Target, a bacterial BLUF domain-containing protein: MGYTICYISKAKDDLTESQIEEIFNKTYTENSLKSITGILLHGMGNFFQILEGEKNHILPLYEENIKNDERHSDIFEVINKPKDTAIFANYRTHFNIIRTNEQLEDVKKYLREHEINTTTDKFQRLLNSFIL

Starting design, an 89-residue minibinder: DDDKLLEKIFEKVLKKAYDLYDVLQYDDDDDDDDDDGKPKPISDAGFSIIVNMAVQKFLKLVKDDKPDDELVKTYIKLFKSALKEKRKQ

Predicted structure:
């Protein structure tokens, strides 16, 4: 059963660049091991993450780990529901850390070229709100 | 005039914040739920995110102009006030 979660959160004010990079690397490694696809970025004091994969991997990760992580707060759920399609399943490294504005533009280009439903459109519109 | 520059940046950032607000009010593809196409109220967490993004974007765009701290605080209050007014609508 495919499942998708998309959220925006407020990053803790005192996170250093090194701490953010540590979050990026650990998230990439752990999500890749669970065959989770999507993206993670940090910009303008916020995290933005898309998680796609098996419900029994996605929901525990989100409910038990992400929601309880003290390195962010004010989590706003944009999507939290079953989805038939994993939009990022064939995008680059499947789960992707987006570190630069150039990489952000590449994701937006991918979404424009693979516009398959209203979820793809919503992701594109949300990403337009970020500057890295 | 520094005040005019900051006001231009403020208006640009506020417009983007309104766009984000509108995006977050609509479900993306929820055909099975009772969604008659009307916008949904923004949660307190969503409102906090929208305000934070506006403030941080403003600070990023004005940092090279080294604006007065009290003027920056005034614009932060203006973002909150404008977005609260939007929320009432």
């Amino acid at each position: 059963m495919g499942y998708t979660i998309c959220y925006i959160s407020k990053a803790k004010d005192d996170l250093t660049e090194s701490q953010i990079e540590e979050i990026f690397n650990k998230t990439y490694t752990e999500n890749s091991l669970k065959s989770i696809t999507g993206i993670l970025l940090h910009g303008m004091g916020n995290f933005f993450q898309i998680l796609e994969g098996e419900k029994n991997h996605i929901l525990p990760l989100y409910e038990e780990n992400i929601k309880n992580d003290e390195r962010h707060s004010d989590i706003f759920e944009v999507i939290n529901k079953p989805k038939d399609t994993a939009i990022f399943a064939n995008y680059r490294t499947h789960f992707n850390i987006i570190r630069t504005n150039e990489q952000l533009e590449d994701v937006k280009k991918y979404l424009r070229e693979h516009e398959i439903n209203t979820t793809t459109d919503k992701f594109q519109r949300l990403l337009n709100s970020f500057i890295l | 005039d520094d005040d005019k520059l900051l006001e231009k940046i403020f208006e640009k950032v506020l417009k983007k914040a309104y766009d984000l607000y509108d995006v977050l009010q609509y479900d993306d593809d929820d055909d099975d739920d009772d969604d008659d196409g009307k916008p949904k109220p923004i949660s307190d967490a969503g409102f906090s995110i929208i305000v934070n993004m506006a403030v941080q974007k403003f600070l990023k765009l004005v940092k090279d102009d080294k604006p007065d701290d009290e003027l920056v605080k005034t614009y932060i209050k203006l973002f909150k006030s404008a977005l609260k007014e939007k929320r009432k609508q």

The site combined a target helix (Lys122, Arg125, Leu126, Ser129), strands (Ile8, Ser9, Lys10, Asn46, Phe76) and loops (Met44, Asp74, Ile131). The binder met it with two helices and the acidic loop between them. All structures and effects described here are a model's predictions, unverified by experiment.

The first mutant was L20Y+M53E. Leu20, in the binder's first helix, had rested on the target's Ser129, and Met53, in the second, on Met44, Asn46, Ser129 and Phe130. This variant was predicted to bind far less tightly than the starting design. No reliable pose emerged. A charge in Met53's partly hydrophobic pocket was a plausible cause, though the bulkier tyrosine may have contributed.

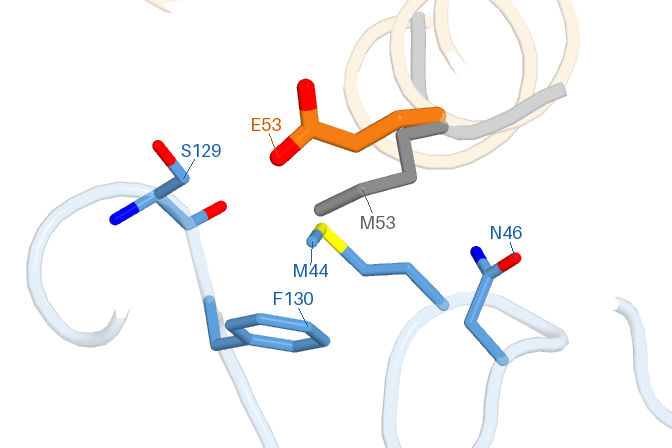
M53E, overlaid on the earlier pose, with the old side chain gray, the new one orange and the target's Met44, Asn46, Ser129 and Phe130 blue. In every panel, a dashed line is a polar contact in that particular model; only those that persist from model to model count as bonds in the text.

N52D changed a second-helix asparagine that lay against the target's Lys10 and hydrogen-bonded to Asn46. The predicted verdict was weaker binding. Asp52 formed a salt bridge with Lys10, but the Asn46 bond disappeared, as did the one from binder Ser48 to target Asp74. The amide, which can both donate and accept hydrogen bonds, seemed more useful than a charge.

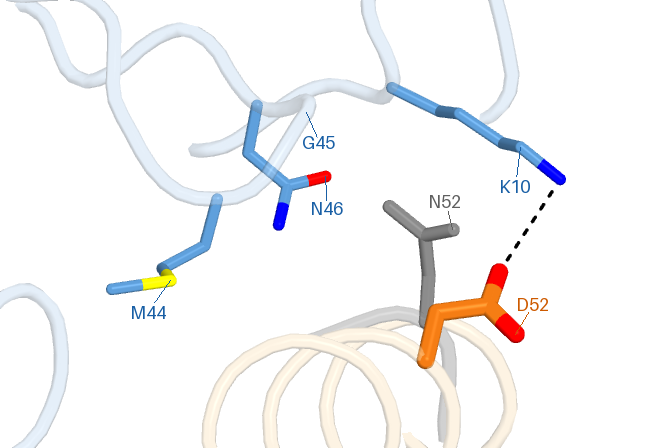
N52D with the target's Lys10, Met44, Gly45 and Asn46.

K40R altered a loop lysine with no lasting target contact. With it introduced, binding was expected to stay about the same. The arginine found no partner either.

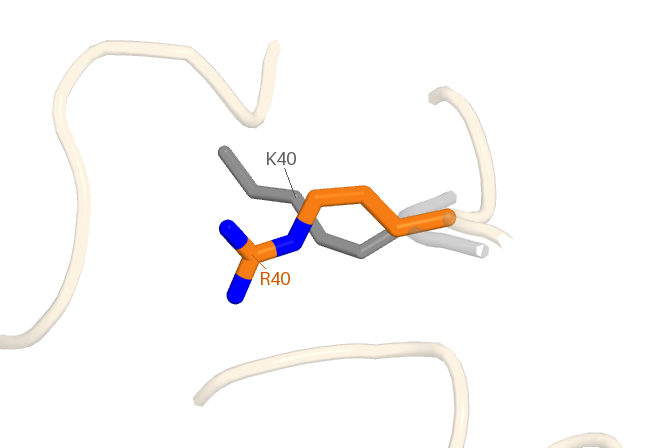
K40R, with no target residue close enough to draw.

Y26F removed the hydroxyl from a loop tyrosine whose backbone hydrogen-bonded to the target's Lys122. It was flagged as probably neutral for predicted affinity. Phe26 kept the backbone bond, suggesting that the hydroxyl had added little.

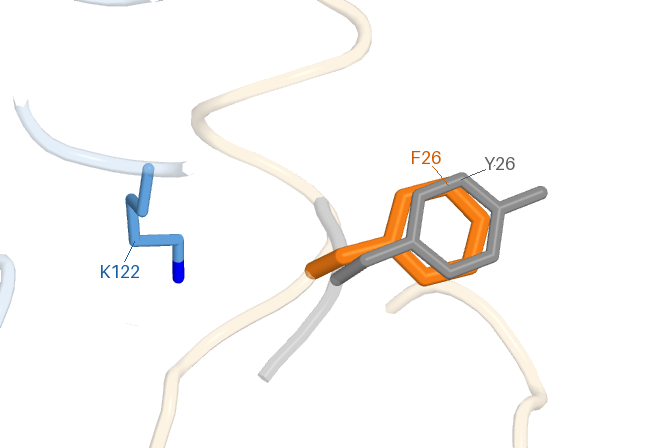
Y26F with the target's Lys122.

V23W enlarged a first-helix valine nestled among the target's Lys122, Arg125 and Leu126. It appeared detrimental to predicted binding. Trp23 no longer reached Leu126, and binder Tyr26 lost its bond to Lys122. The indole was probably too large for this spot.

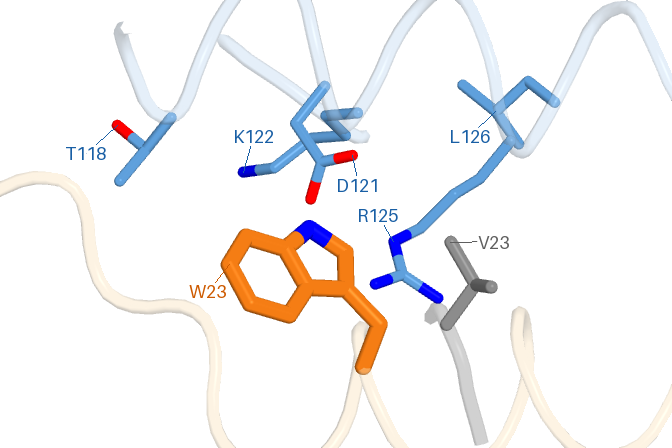
V23W with the target's Thr118, Asp121, Lys122, Arg125 and Leu126.

S43P replaced a loop serine that only grazed the target's Phe76. Taken alone, it was predicted to bind about as tightly as the current lead, still the starting design. Pro43 settled against Phe76, but binder Asn52 lost touch with target Lys10, so gains and losses may have cancelled.

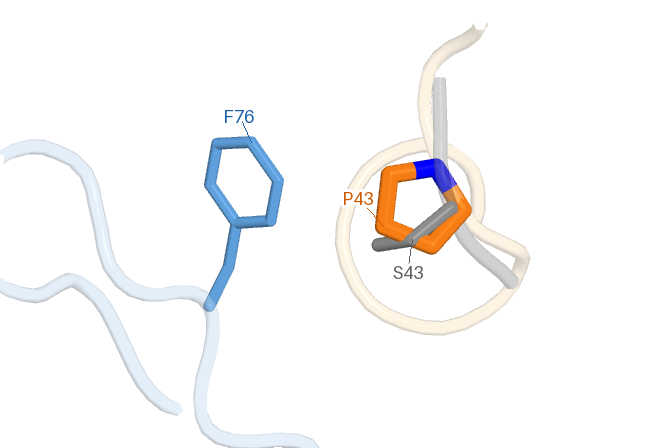
S43P with the target's Phe76.

Y26E put an acid in place of the tyrosine whose backbone bonded to the target's Lys122. The verdict was improved predicted binding, and this mutant became the current lead. Glu26 kept the backbone bond and added a salt bridge to target Arg125. Complementing this basic patch apparently outweighed the loss of binder Asp28's bridge to target Lys83.

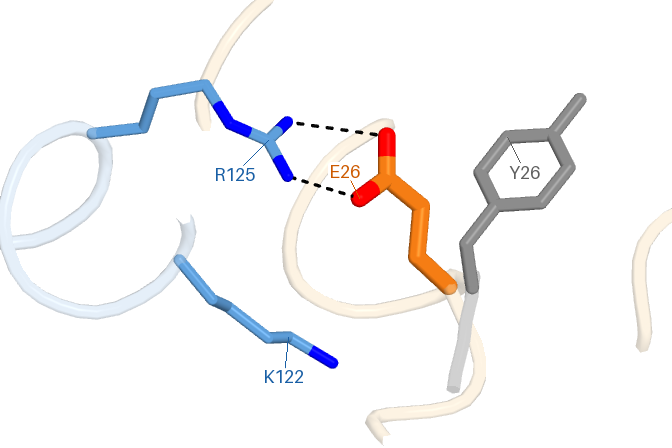
Y26E with the target's Lys122 and Arg125.

In D27W+N52Q, loop residue Asp27 had only brushed the target's Lys122, while Asn52 had touched Lys10 and hydrogen-bonded to Asn46 and the Gly45 backbone. With both introduced, binding was expected to weaken. Gln52 preserved those contacts and Trp27 reached target Val78, but binder Ser48 came away from target Asp74. That may have been the cost, though neither mutation could be singled out.

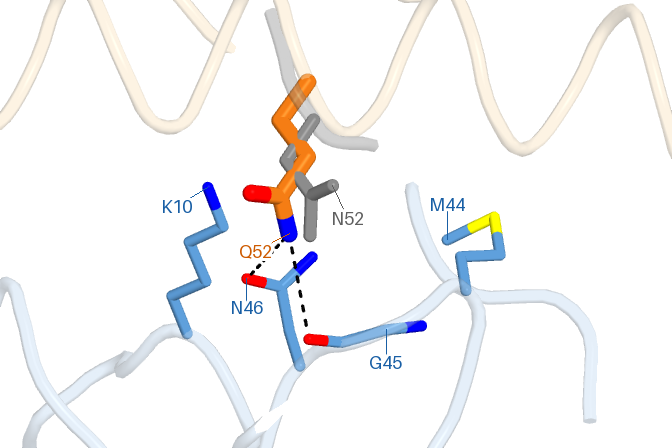
N52Q with the target's Lys10, Met44, Gly45 and Asn46.

L24M+I42K changed two neighbors of the target's Phe76: first-helix Leu24 had leaned on it, and loop residue Ile42 had skimmed it. The pair was flagged for a predicted loss of affinity. Met24 still met the ring, whereas Lys42 made no steady contact, and binder Lys60 left target Met44. Lysine may have suited the aromatic surface poorly, but it was not tested separately.

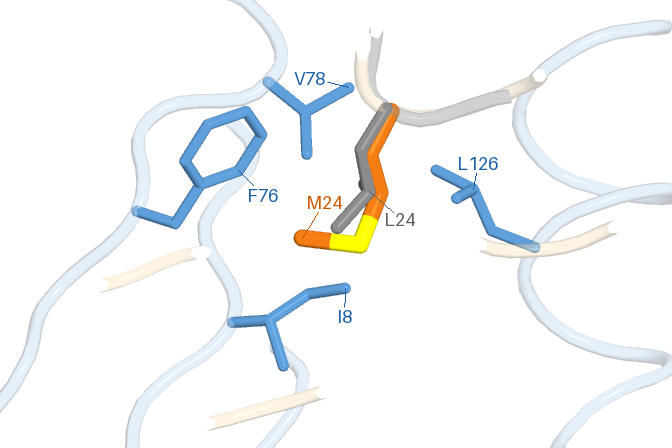
L24M with the target's Ile8, Phe76, Val78 and Leu126.

D30L+N52L replaced a loop aspartate with no steady partner and the asparagine bonded to the target's Gly45 and Asn46. The combination appeared harmful to modelled binding. Leu30 found no partner, and Leu52 touched Lys10 but could not supply the hydrogen bonds, the likelier source of the loss.

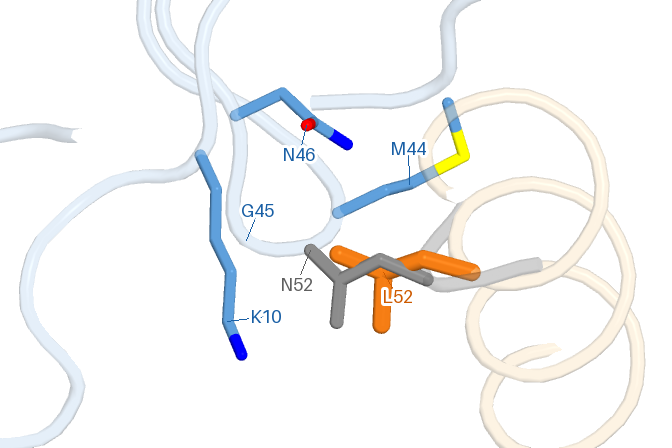
N52L with the target's Lys10, Met44, Gly45 and Asn46.

E26R+M53D changed the glutamate paired with the target's Arg125 and the methionine lying among Met44, Asn46, Ser129 and Phe130. This variant was predicted to bind far less tightly than the current lead. The pose shifted, Arg26 lacked the salt bridge, and Asp53 touched only Ser129. Both a positive charge at the basic patch and a short acid in the pocket could have hurt.

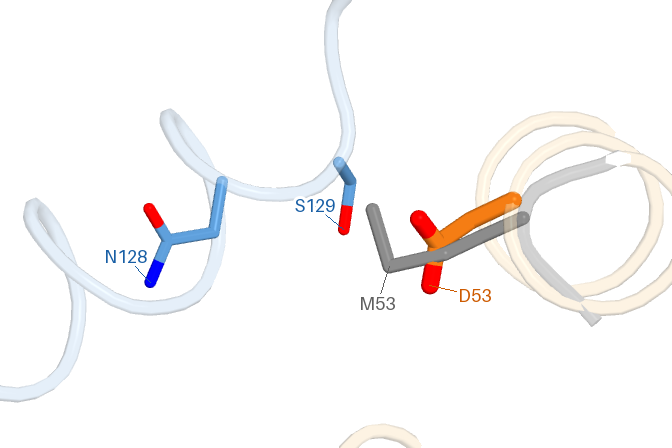
M53D with the target's Asn128 and Ser129, the old binder overlaid on the new pose.

M53K+Q56R altered the same methionine and Gln56, a turn further along the helix, both of which had contacted the target's Met44. The verdict was much worse predicted binding, and no pose could be assigned with confidence. Charges of either sign at binder position 53 had now accompanied large losses, suggesting a need for nonpolar packing, although a second mutation was always present.

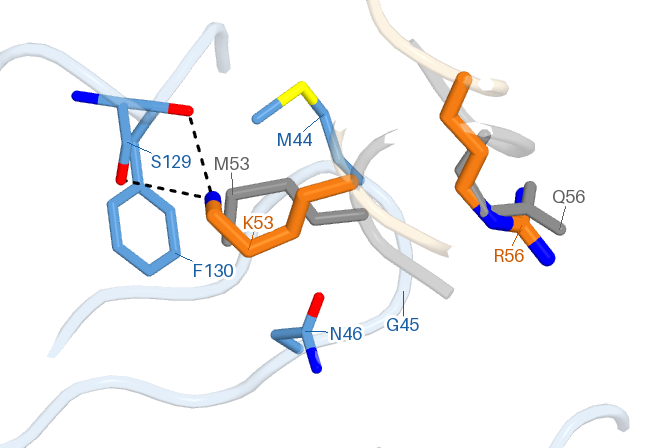
M53K+Q56R with the target's Met44, Gly45, Asn46, Ser129 and Phe130.

L20A shortened the leucine resting on the target's Ser129. Once it was introduced, binding was expected to weaken. Ala20 touched target Phe130 instead, while binder Met53 and Lys57 both lost hold of Ser129. A longer side chain probably helped seat both helices there.

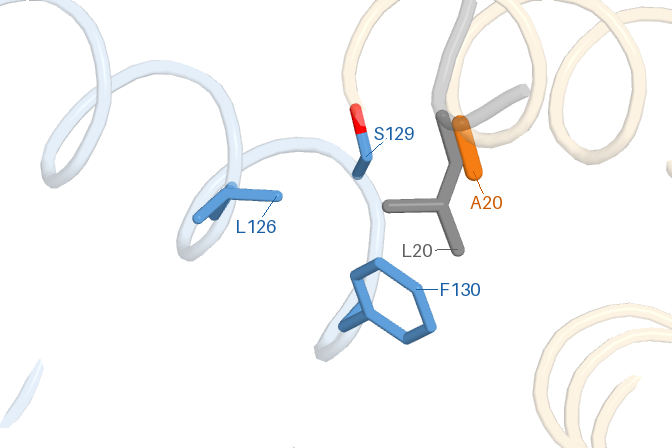
L20A with the target's Leu126, Ser129 and Phe130.

L20M+V23T changed that leucine along with the valine among the target's Lys122, Arg125 and Leu126. The pair was flagged for a predicted affinity gain and became the current lead. Thr23, about the size of valine, kept the packing and added a hydrogen bond to Arg125, while Met20 lightly touched target Ile8, Leu126 and Ser129. The new bond was an appealing explanation, but the contributions were not separated.

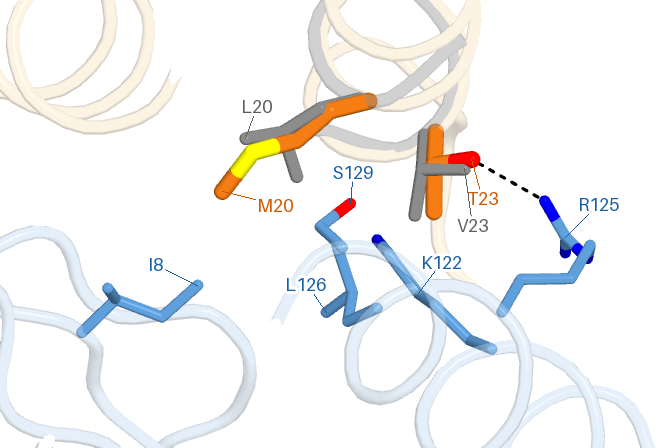
L20M+V23T with the target's Ile8, Lys122, Arg125, Leu126 and Ser129.

I49V+K57R lay in the second helix. Ile49 had contacted the target's Ile8, Ser9, Lys10, Asn46 and Asp74, while Lys57 had touched Met44 and Ile131 and bonded to the Ser129 backbone. The pair appeared detrimental to predicted binding. Val49 kept Ile8, Ser9 and a backbone bond to Asn46, and Arg57 kept Met44 and Ser129 but lost Ile131. Reduced packing at either position might have been responsible.

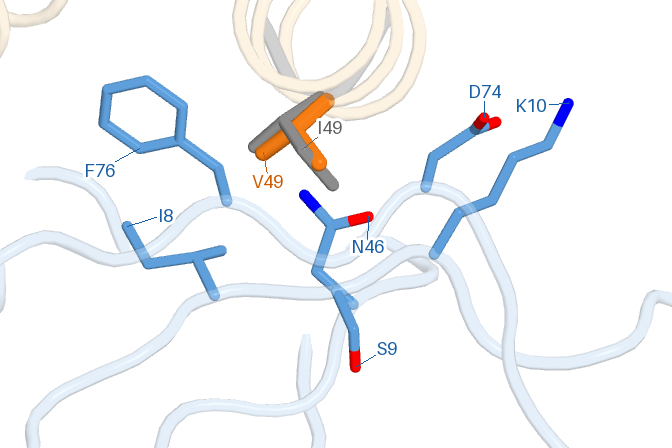
I49V with the target's Ile8, Ser9, Lys10, Asn46, Asp74 and Phe76.

E26Y restored the original tyrosine in place of the glutamate paired with the target's Arg125. Taken alone, it was predicted to bind less tightly than the current lead. The backbone bond to target Lys122 survived but the salt bridge did not, reinforcing the case for an acid here.

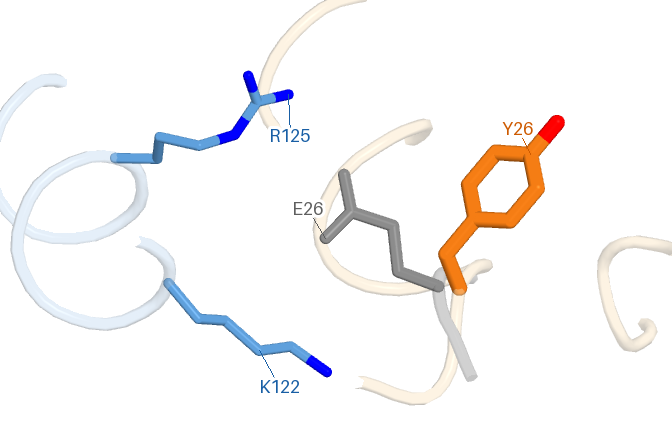
E26Y with the target's Lys122 and Arg125.

G46A+I49A changed a second-helix glycine just within reach of the target's Phe76 and the isoleucine spread over Ile8, Ser9 and Lys10. The predicted verdict was far weaker binding. Ala46 met Phe76, but Ala49 scarcely reached Ile8, and binder Ala45 and Ser48 both left target Asp74. Lost bulk at 49 probably mattered, though the added methyl at 46 could also have displaced the helix.

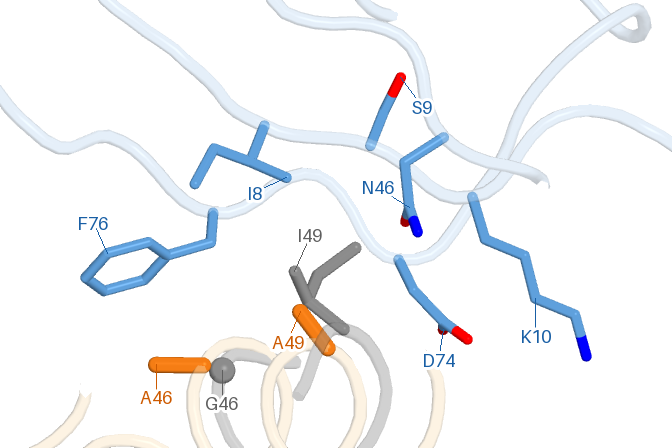
G46A+I49A with the target's Ile8, Ser9, Lys10, Asn46, Asp74 and Phe76.

E26Q+S48V replaced the glutamate paired with the target's Arg125 and the second-helix serine hydrogen-bonded to Asp74. With both introduced, binding was expected to weaken sharply. Gln26 offered Arg125 only a neutral hydrogen bond, and Val48 pressed a nonpolar group against Asp74. Giving up both polar pairings likely explained the drop, in unknown proportions.

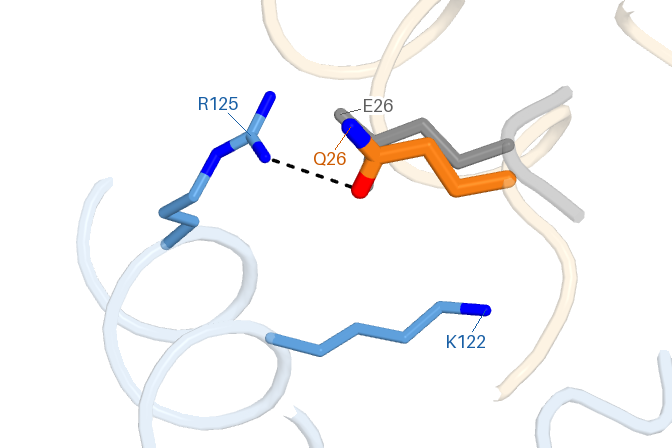
E26Q with the target's Lys122 and Arg125.

I49V+K57M again trimmed the isoleucine over the target's Ile8, Ser9 and Lys10, and changed the lysine touching Met44, Ile131 and Ser129. It was flagged for a predicted affinity gain and became the current lead. Val49 retained most of the packing, Met57 lay on Met44 without the Ser129 bond, and binder Lys16 gained hydrogen bonds to the target backbone at Asn128 and Ile131. Since I49V+K57R had fared worse from the same lead, the difference lay at position 57, where a nonpolar chain probably suited Met44 better. Valine's own contribution remained unknown.

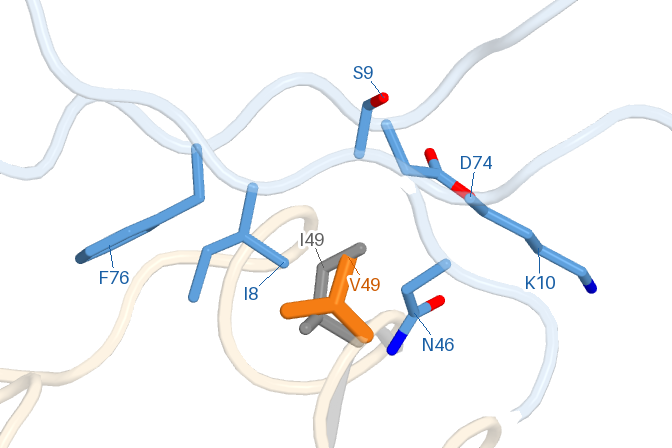
I49V with the target's Ile8, Ser9, Lys10, Asn46, Asp74 and Phe76.

The best design carried L20M+V23T+Y26E+I49V+K57M and was predicted, with a confidently modelled interface, to bind far better than the start: DDDKLLEKIFEKVLKKAYDMYDTLQEDDDDDDDDDDGKPKPISDAGFSVIVNMAVQMFLKLVKDDKPDDELVKTYIKLFKSALKEKRKQ

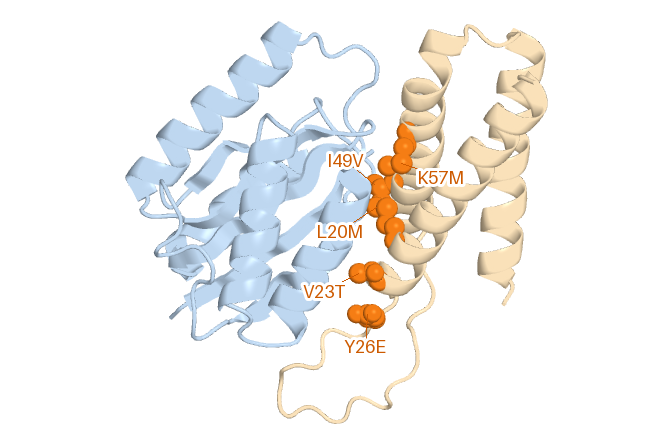
The final complex, with the target pale blue, the binder pale orange and side chains that differ from the start as orange spheres.

Overall, the predictions favored a nonpolar core with well-matched polar edges. The core had methionines at binder positions 53 and 57 against the target's Met44, valine or isoleucine at 49 over Ile8 and Ser9, a long aliphatic chain at 20 near Ser129, and Leu24 on the target's Phe76 and Leu126. At the target's Lys122 and Arg125, the clearest preference was glutamate at binder position 26, with a compact residue such as threonine at 23. The favored designs also kept binder Ser48 bonded to target Asp74, and binder Asn52 to target Gly45 and Asn46.

Single mutations argued against tryptophan at binder position 23, alanine at 20, aspartate at 52 and an aromatic in place of Glu26, and arginine at 57 trailed methionine. Paired mutations warned, less conclusively, against charge at 53, alanine at 49 and nonpolar residues at 48 or 52. The loop substitutions tried at 40 and 43 made little predicted difference.